# Fitting a nanobody to a DUF1841 protein

The starting design is a 120-residue nanobody set against a largely helical surface of a DUF1841 family protein from Pelagicoccus enzymogenes. All structures and binding outcomes here are predictions, with no measured affinities behind them.

Target: MEENPRAKAAILEAVREQISSPESPYVGEHYKRLLDSGHDEQEVLELLGSVLAAEMWEISVQGRAFNEAQYIDRLAQLPDTSWMDEA

Starting nanobody: QVQLQESGGGLVQAGGSLRLSCAASGSISSIFPSGWYRQAPGKQRELVAHSDIYGNTNYADSVKGRFTISRDNAKNTVYLQMNSLKPEDTAVYYCNAVILLLGGKFENYWGQGTQVTVSS

Predicted structure:
């Protein structure tokens, strides 16, 4: 099945919302950190989007609340996404 | 604050169709992974249909081919199209959504439920 472009656009839009929000300053901090380390903006947005998507999936499937501490920890590990390979 | 409101339930004869709507209201930026669950009397709540953030859908075996989940992000609304309804589909249907609030935080919300009754 081909990727859903509308879903990808919605994910990237949500990432931009987090970057600009004073309620999630850690997202903006990691956005800047990843740019400063040499990633281009498209790569950075996709990396941030992967963490966002994983969190939303886990909240939805497991019926759990948002785990902000885990979210921050996963963001801090970027660009390493090895935590996703747990299946 | 944020509320999910289901609508579209009711009484329908077997073989009929219903379309459930779940509208999100409040200070939100978008609706992402969402699903429909149902609970019949004396049974546990079960997942009926789920749409993840990538748009992938998952359905309970008992509804595959008959139900379709969809969403309209401009209206912050999730739909469940239910075709070829059977008496065993009788339940209270709940929508669920993970909502990104206008503060950049995620919240998991449930609707109050809407009754679907399928007569033989």

Numbering is sequential along each chain, not by an antibody scheme. The binder's CDR1 (around P33), CDR2 (H50, I53, Y54) and CDR3 (V98 to N108) all meet the target, with much of the contact on its E55–S60 helical stretch. Below, swapped residues are the binder's, and the partners they touch are the target's.

## 1. What does V98L/G104Y do?

V98 rests on target M56, I59 and S60, while G104's backbone hydrogen-bonds to Q18. Predicted affinity decreases, and the complex cannot be modelled reliably. Either added bulk could crowd CDR3.

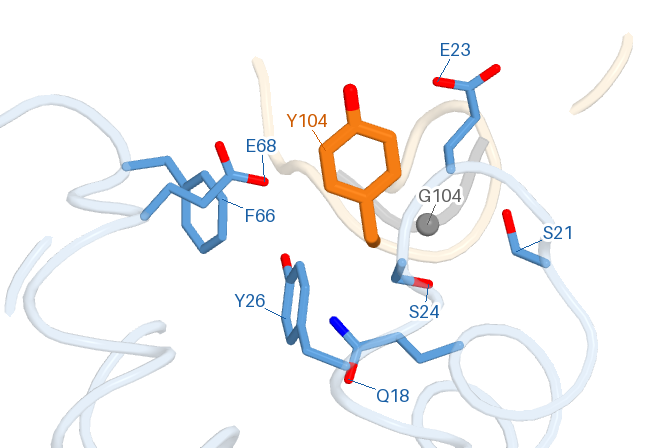
G104Y near target Q18, S21 and E23, with the old side chain gray, the new orange and target residues blue. These views use one predicted model apiece and draw its polar contacts as dashes; only those that persist from model to model count as bonds in the text.

## 2. How does F32Y/I53F/G103D/F106W fare?

F32 grazes M56, I53 touches I11, A53 and M56, and G103's backbone bonds to S21. F106 nestles among L52, E55, M56, I59, F66 and Y71. The calculation disfavors the set. With placement uncertain, no single swap can be blamed.

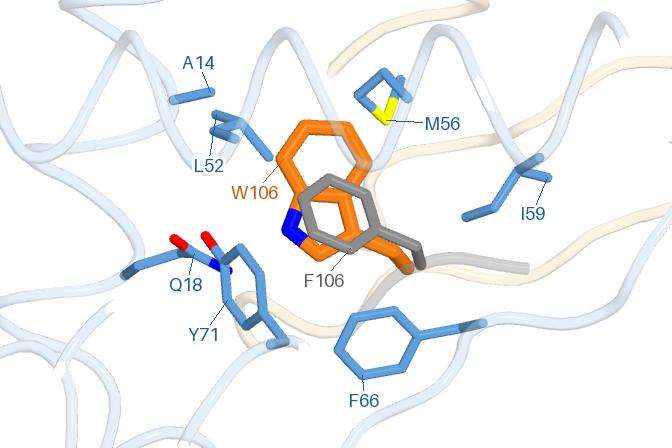
F106W among target L52, M56, I59 and F66.

## 3. What follows from S34A/K105R?

S34 brushes S60. K105 lies against E23 and F66, hydrogen-bonds to E23's backbone and forms a salt bridge with E68. Predicted affinity is essentially unchanged, and the starting design remains the current lead. A34 has no lasting contact, while R105 keeps the packing and salt bridge without the hydrogen bond. Either positive side chain seems to suit this acidic patch.

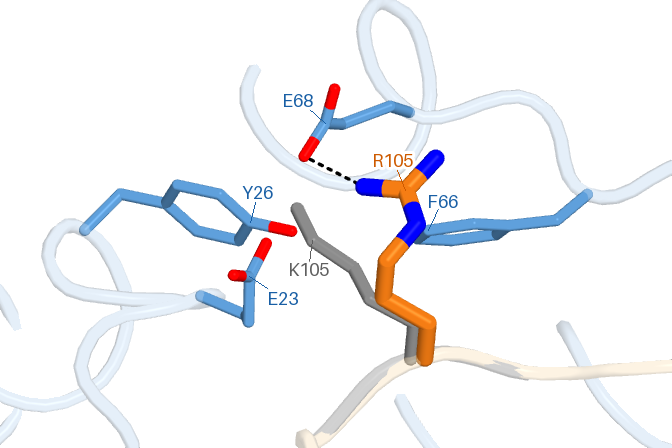
K105R beside target E23, F66 and E68.

## 4. And Y54F/F106W?

Y54 leans on target I11 and A53, and F106 occupies its mostly hydrophobic pocket. This pair is disfavored by the calculation, with no dependable binding geometry. Tryptophan may be too large, though the lost tyrosine hydroxyl could also matter.

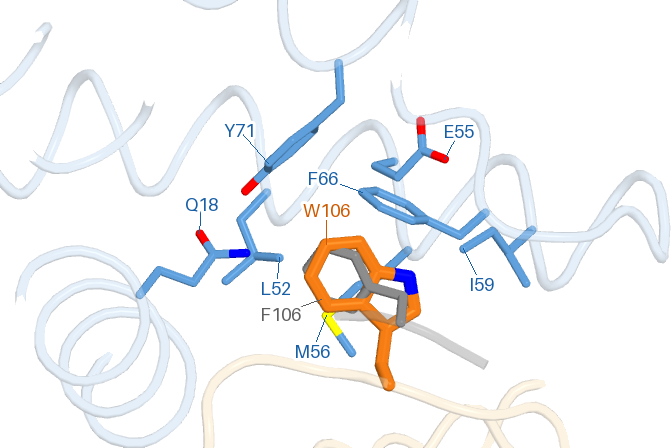
F106W near target E55, M56, F66 and Y71.

## 5. What happens with D52V/G104D?

D52 skims W57, and G104 bonds to Q18 through its backbone. Predicted affinity decreases sharply, and no clear pose emerges. Position 104 may need glycine's small size or flexibility, although neither replacement was tried alone.

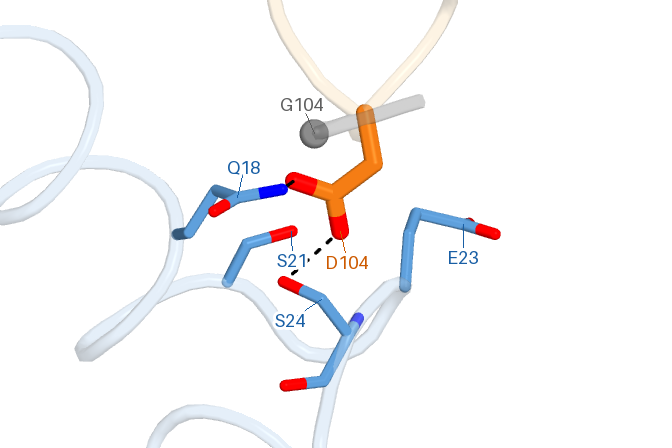
G104D near target Q18, S21 and E23.

## 6. Where does D52Y/L100M lead?

D52 is at the edge of W57, and L100 touches A14. The calculation finds little difference, so the current lead stays. Y52 now lies against W57, and M100 reaches E17 as well as A14. Both sites apparently have room, but extra contact brings no clear gain.

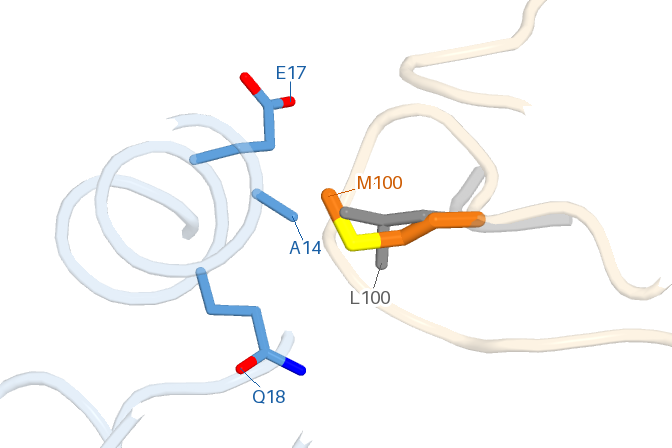
L100M beside target A14, E17 and Q18.

## 7. What comes of F32L/P33L?

F32 only brushes M56, whereas P33 sits against M56 and S60. Predicted affinity decreases, leaving the pose unresolved. Losing proline's rigid ring may unsettle CDR1.

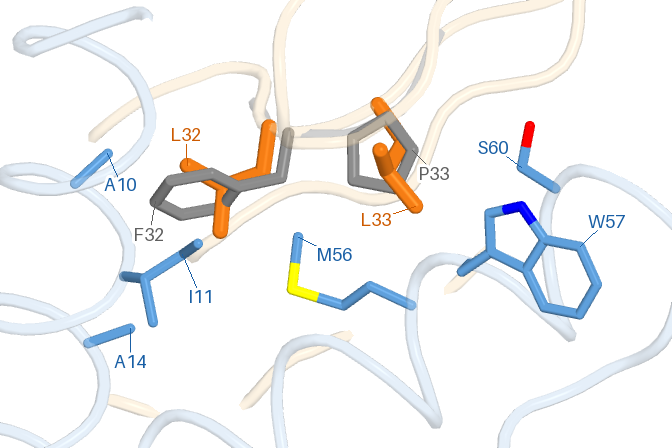
F32L/P33L near target I11, M56, W57 and S60.

## 8. How is V98N/G103H received?

V98 covers M56, I59 and S60, and G103's backbone bonds to S21. The calculation disfavors the pair and cannot place it with confidence. Polar asparagine may be a poor partner for methionine and isoleucine.

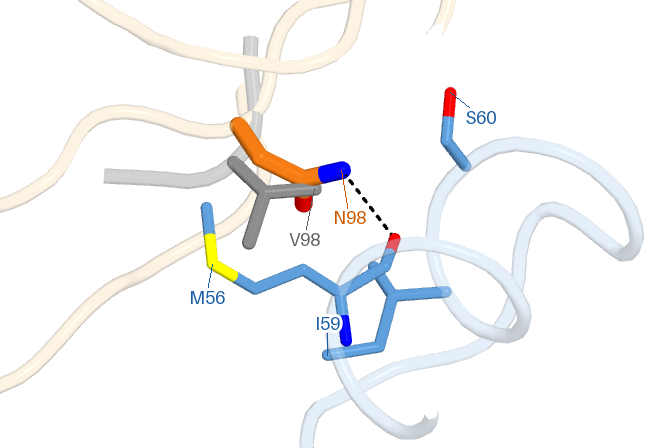
V98N facing target M56, I59 and S60.

## 9. What about F32Y/N108D?

F32 has slight contact with M56, and N108 rests on I59. Predicted affinity decreases, with no trustworthy pose. A charge beside nonpolar I59 could be costly, but the tyrosine is also suspect.

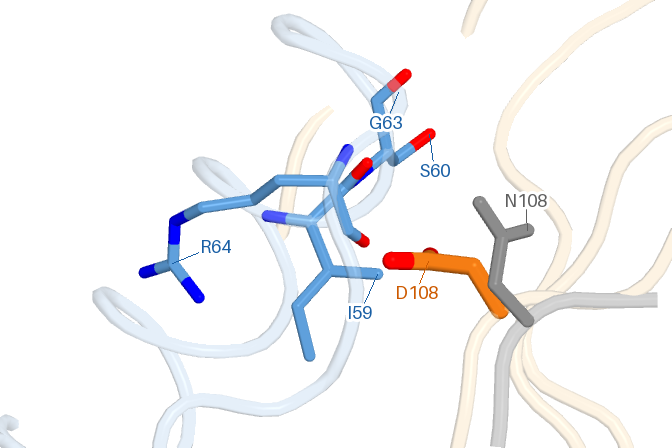
N108D, overlaid on the earlier design's pose, near target I59 and R64.

## 10. What does P33Q/I53V/N96Q/V98W bring?

P33, I53 and V98 all touch M56, while N96 grazes S60. The combination is disfavored by the calculation, and its placement is uncertain. Disturbing several neighbors of M56 together plausibly spoils the fit.

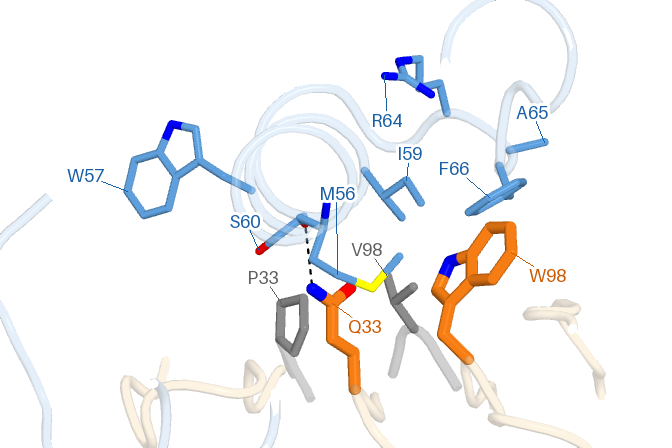
P33Q/V98W around target M56, W57, I59 and S60.

## 11. How does CDR2 take D52S/I53R/Y54H/G55D?

D52 brushes W57, I53 and Y54 share target I11 and A53, and G55 has no regular partner. Predicted affinity decreases. No reliable complex emerges, perhaps because polar groups now face a nonpolar patch.

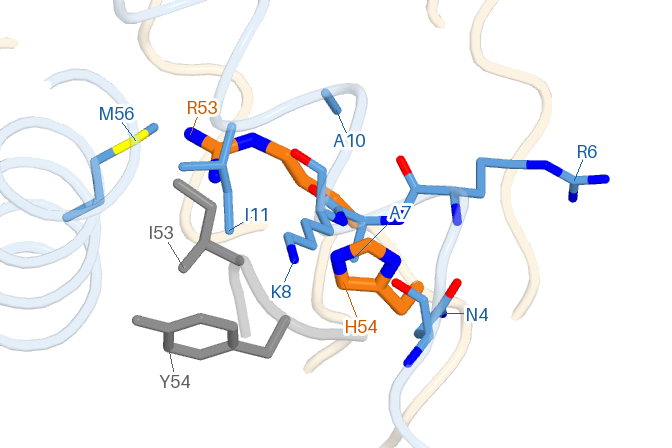
I53R/Y54H, overlaid on the earlier design's pose, near target A7, I11 and M56.

## 12. What changes with S30D/G103L?

S30 has no regular partner, and G103's backbone bonds to S21. The calculation favors this pair, which becomes the current lead.

D30 forms a salt bridge with R6, and L103's backbone bonds to E17 instead. Binder Y37 gains a hydrogen bond to V61's backbone, and binder L100 moves from A14 to A10 and M56. Binder Y54 loses packing with I11, and K105 loses its bridge to E68. The new charge pairing may help, but the whole interface shifts, so the credit cannot be divided.

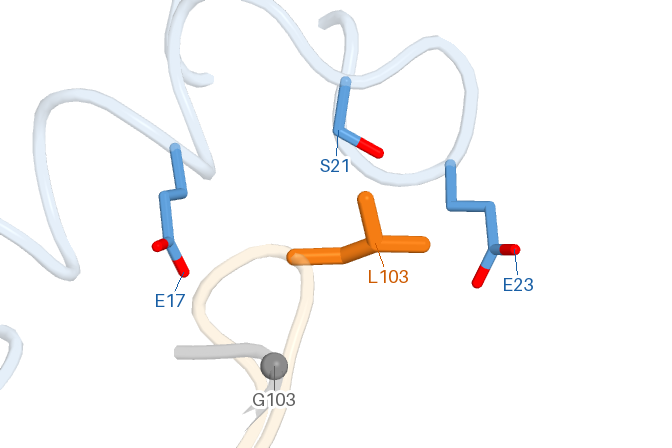
G103L near target E17, S21 and E23, with the old binder overlaid on the new pose.

## 13. What is the effect of F32M/H50N/I53P/L102R?

In the current lead, F32 has no steady contact, H50 bonds to S60 and touches V61, I53 meets A7 and I11, and L102 grazes E17. Predicted affinity increases greatly, and all these swaps are carried forward.

M32 settles against I11 and M56. N50 keeps a hydrogen bond to S60 and adds W57, which binder P33 and D52 now also touch, though P33 leaves S60. P53 rests on A7 and makes a backbone bond to N4, which binder Y54 now contacts too. R102 still only grazes E17. Better coverage of the target's hydrophobic side chains is a likely reason, though no swap is isolated.

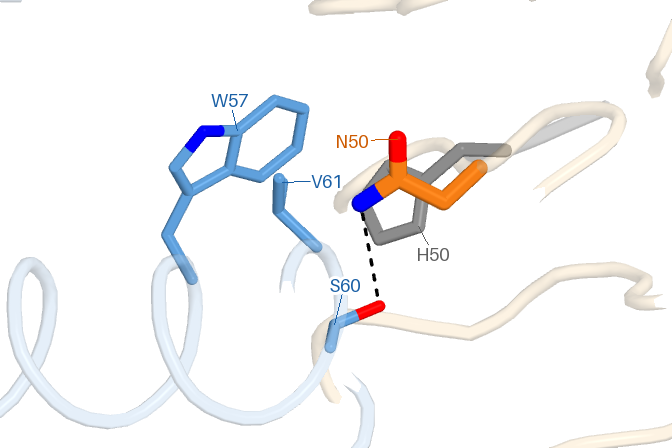
H50N beside target W57, S60 and V61.

## 14. How does Y54S/E107T turn out?

Y54 now touches M1, N4, A7 and I11 and bonds to K8's backbone. E107 has no lasting contact. The pair is favored by the calculation and joins the current lead.

S54 merely brushes E2, E3 and N4, and T107 stays free. Binder K105 gains contact with E23, while D30 leaves A10. These contacts do not explain the gain, though shedding a negative charge may suit this acidic target.

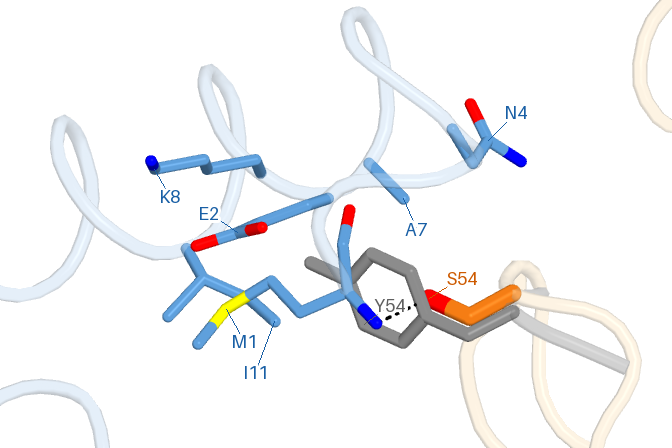
Y54S near target E2, N4, A7 and I11.

## 15. What results from G35T/S51R?

G35 skims S60, and S51 skims W57. Predicted affinity decreases steeply. T35 hydrogen-bonds to S60's side chain and backbone, and R51 grazes N4. Binder P33 trades W57 for S60 and L100 gains M56, but Y37 loses packing with G63 and P53 loses its bond to N4. The larger side chains may push the binder out of a better fit.

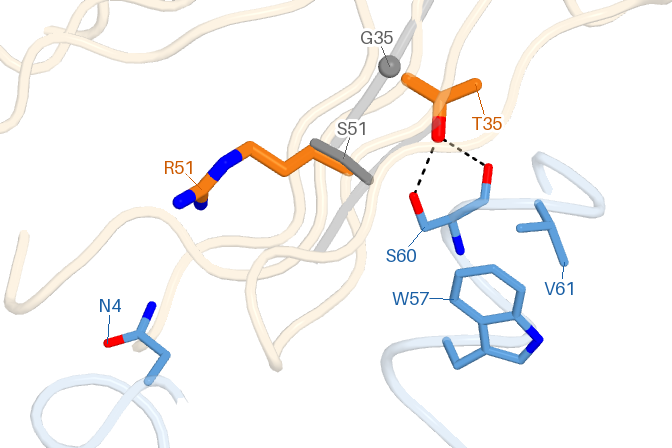
G35T/S51R near target N4, W57 and S60.

## 16. How does the design respond to D30V/V98W?

D30 pairs with R6, and V98 sits on M56, I59 and S60. The calculation strongly disfavors the pair and finds no convincing pose. Valine cannot form the salt bridge, and tryptophan probably crowds the helix.

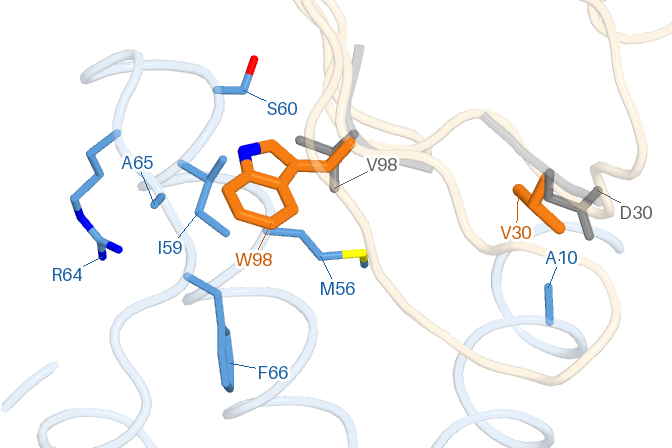
D30V/V98W, overlaid on the earlier design's pose, near target A10, M56 and I59.

## 17. What does L100V/F106R do?

L100 touches A10, and F106 lies among L52, E55, M56, I59 and F66. There is a large decrease in predicted affinity, with the pose left in doubt. Arginine likely puts a charge where a nonpolar ring fits, and valine may fall short of A10.

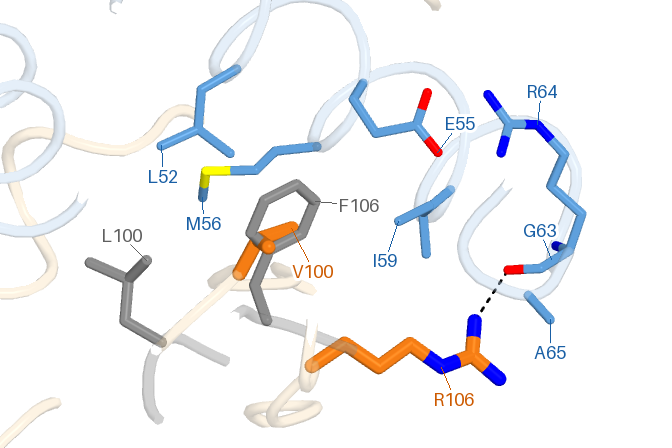
L100V/F106R near target L52, E55, M56 and I59.

## What does this target want?

The best design comes from trial 14 and carries S30D/F32M/H50N/I53P/Y54S/L102R/G103L/E107T. The calculation favors it far above the start and models its interface confidently.

Final nanobody: QVQLQESGGGLVQAGGSLRLSCAASGSISDIMPSGWYRQAPGKQRELVANSDPSGNTNYADSVKGRFTISRDNAKNTVYLQMNSLKPEDTAVYYCNAVILLRLGKFTNYWGQGTQVTVSS

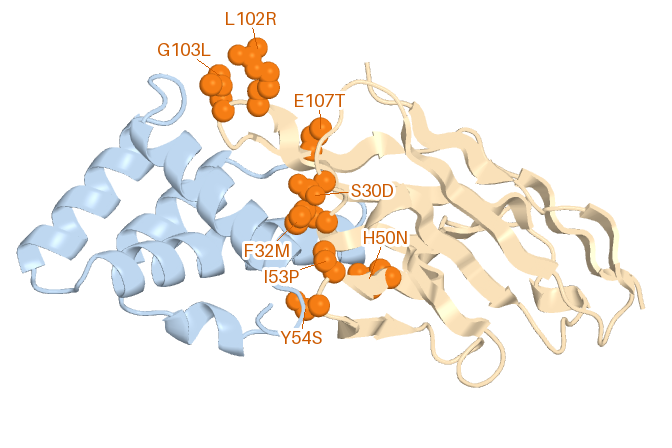
The final complex, with the target pale blue, the binder pale orange and side chains that differ from the start as orange spheres.

The predictions favor a close nonpolar fit around target M56 and I59: compact V98, aromatic F106, flexible M32 and rigid P33 on the binder. Target W57 is surrounded by binder P33, N50, D52, N56 and N58.

Polar contacts frame this core. The favored design has acidic D30 opposite target R6 and basic K105 opposite E23. Binder N50 bonds to S60, framework Y37 to the S60–G63 backbone, and N108 to R64's backbone. The binder's own backbone reaches N4 from P53, and E17 and Q18 from the L103–G104 segment. Position 54 needs no large ring in this setting.

The predictions argue against replacing V98, F106, P33 or G104, or enlarging G35 and S51 together. Since every trial combines swaps, these warnings describe patterns rather than isolated effects. Added contacts alone do not ensure higher predicted affinity.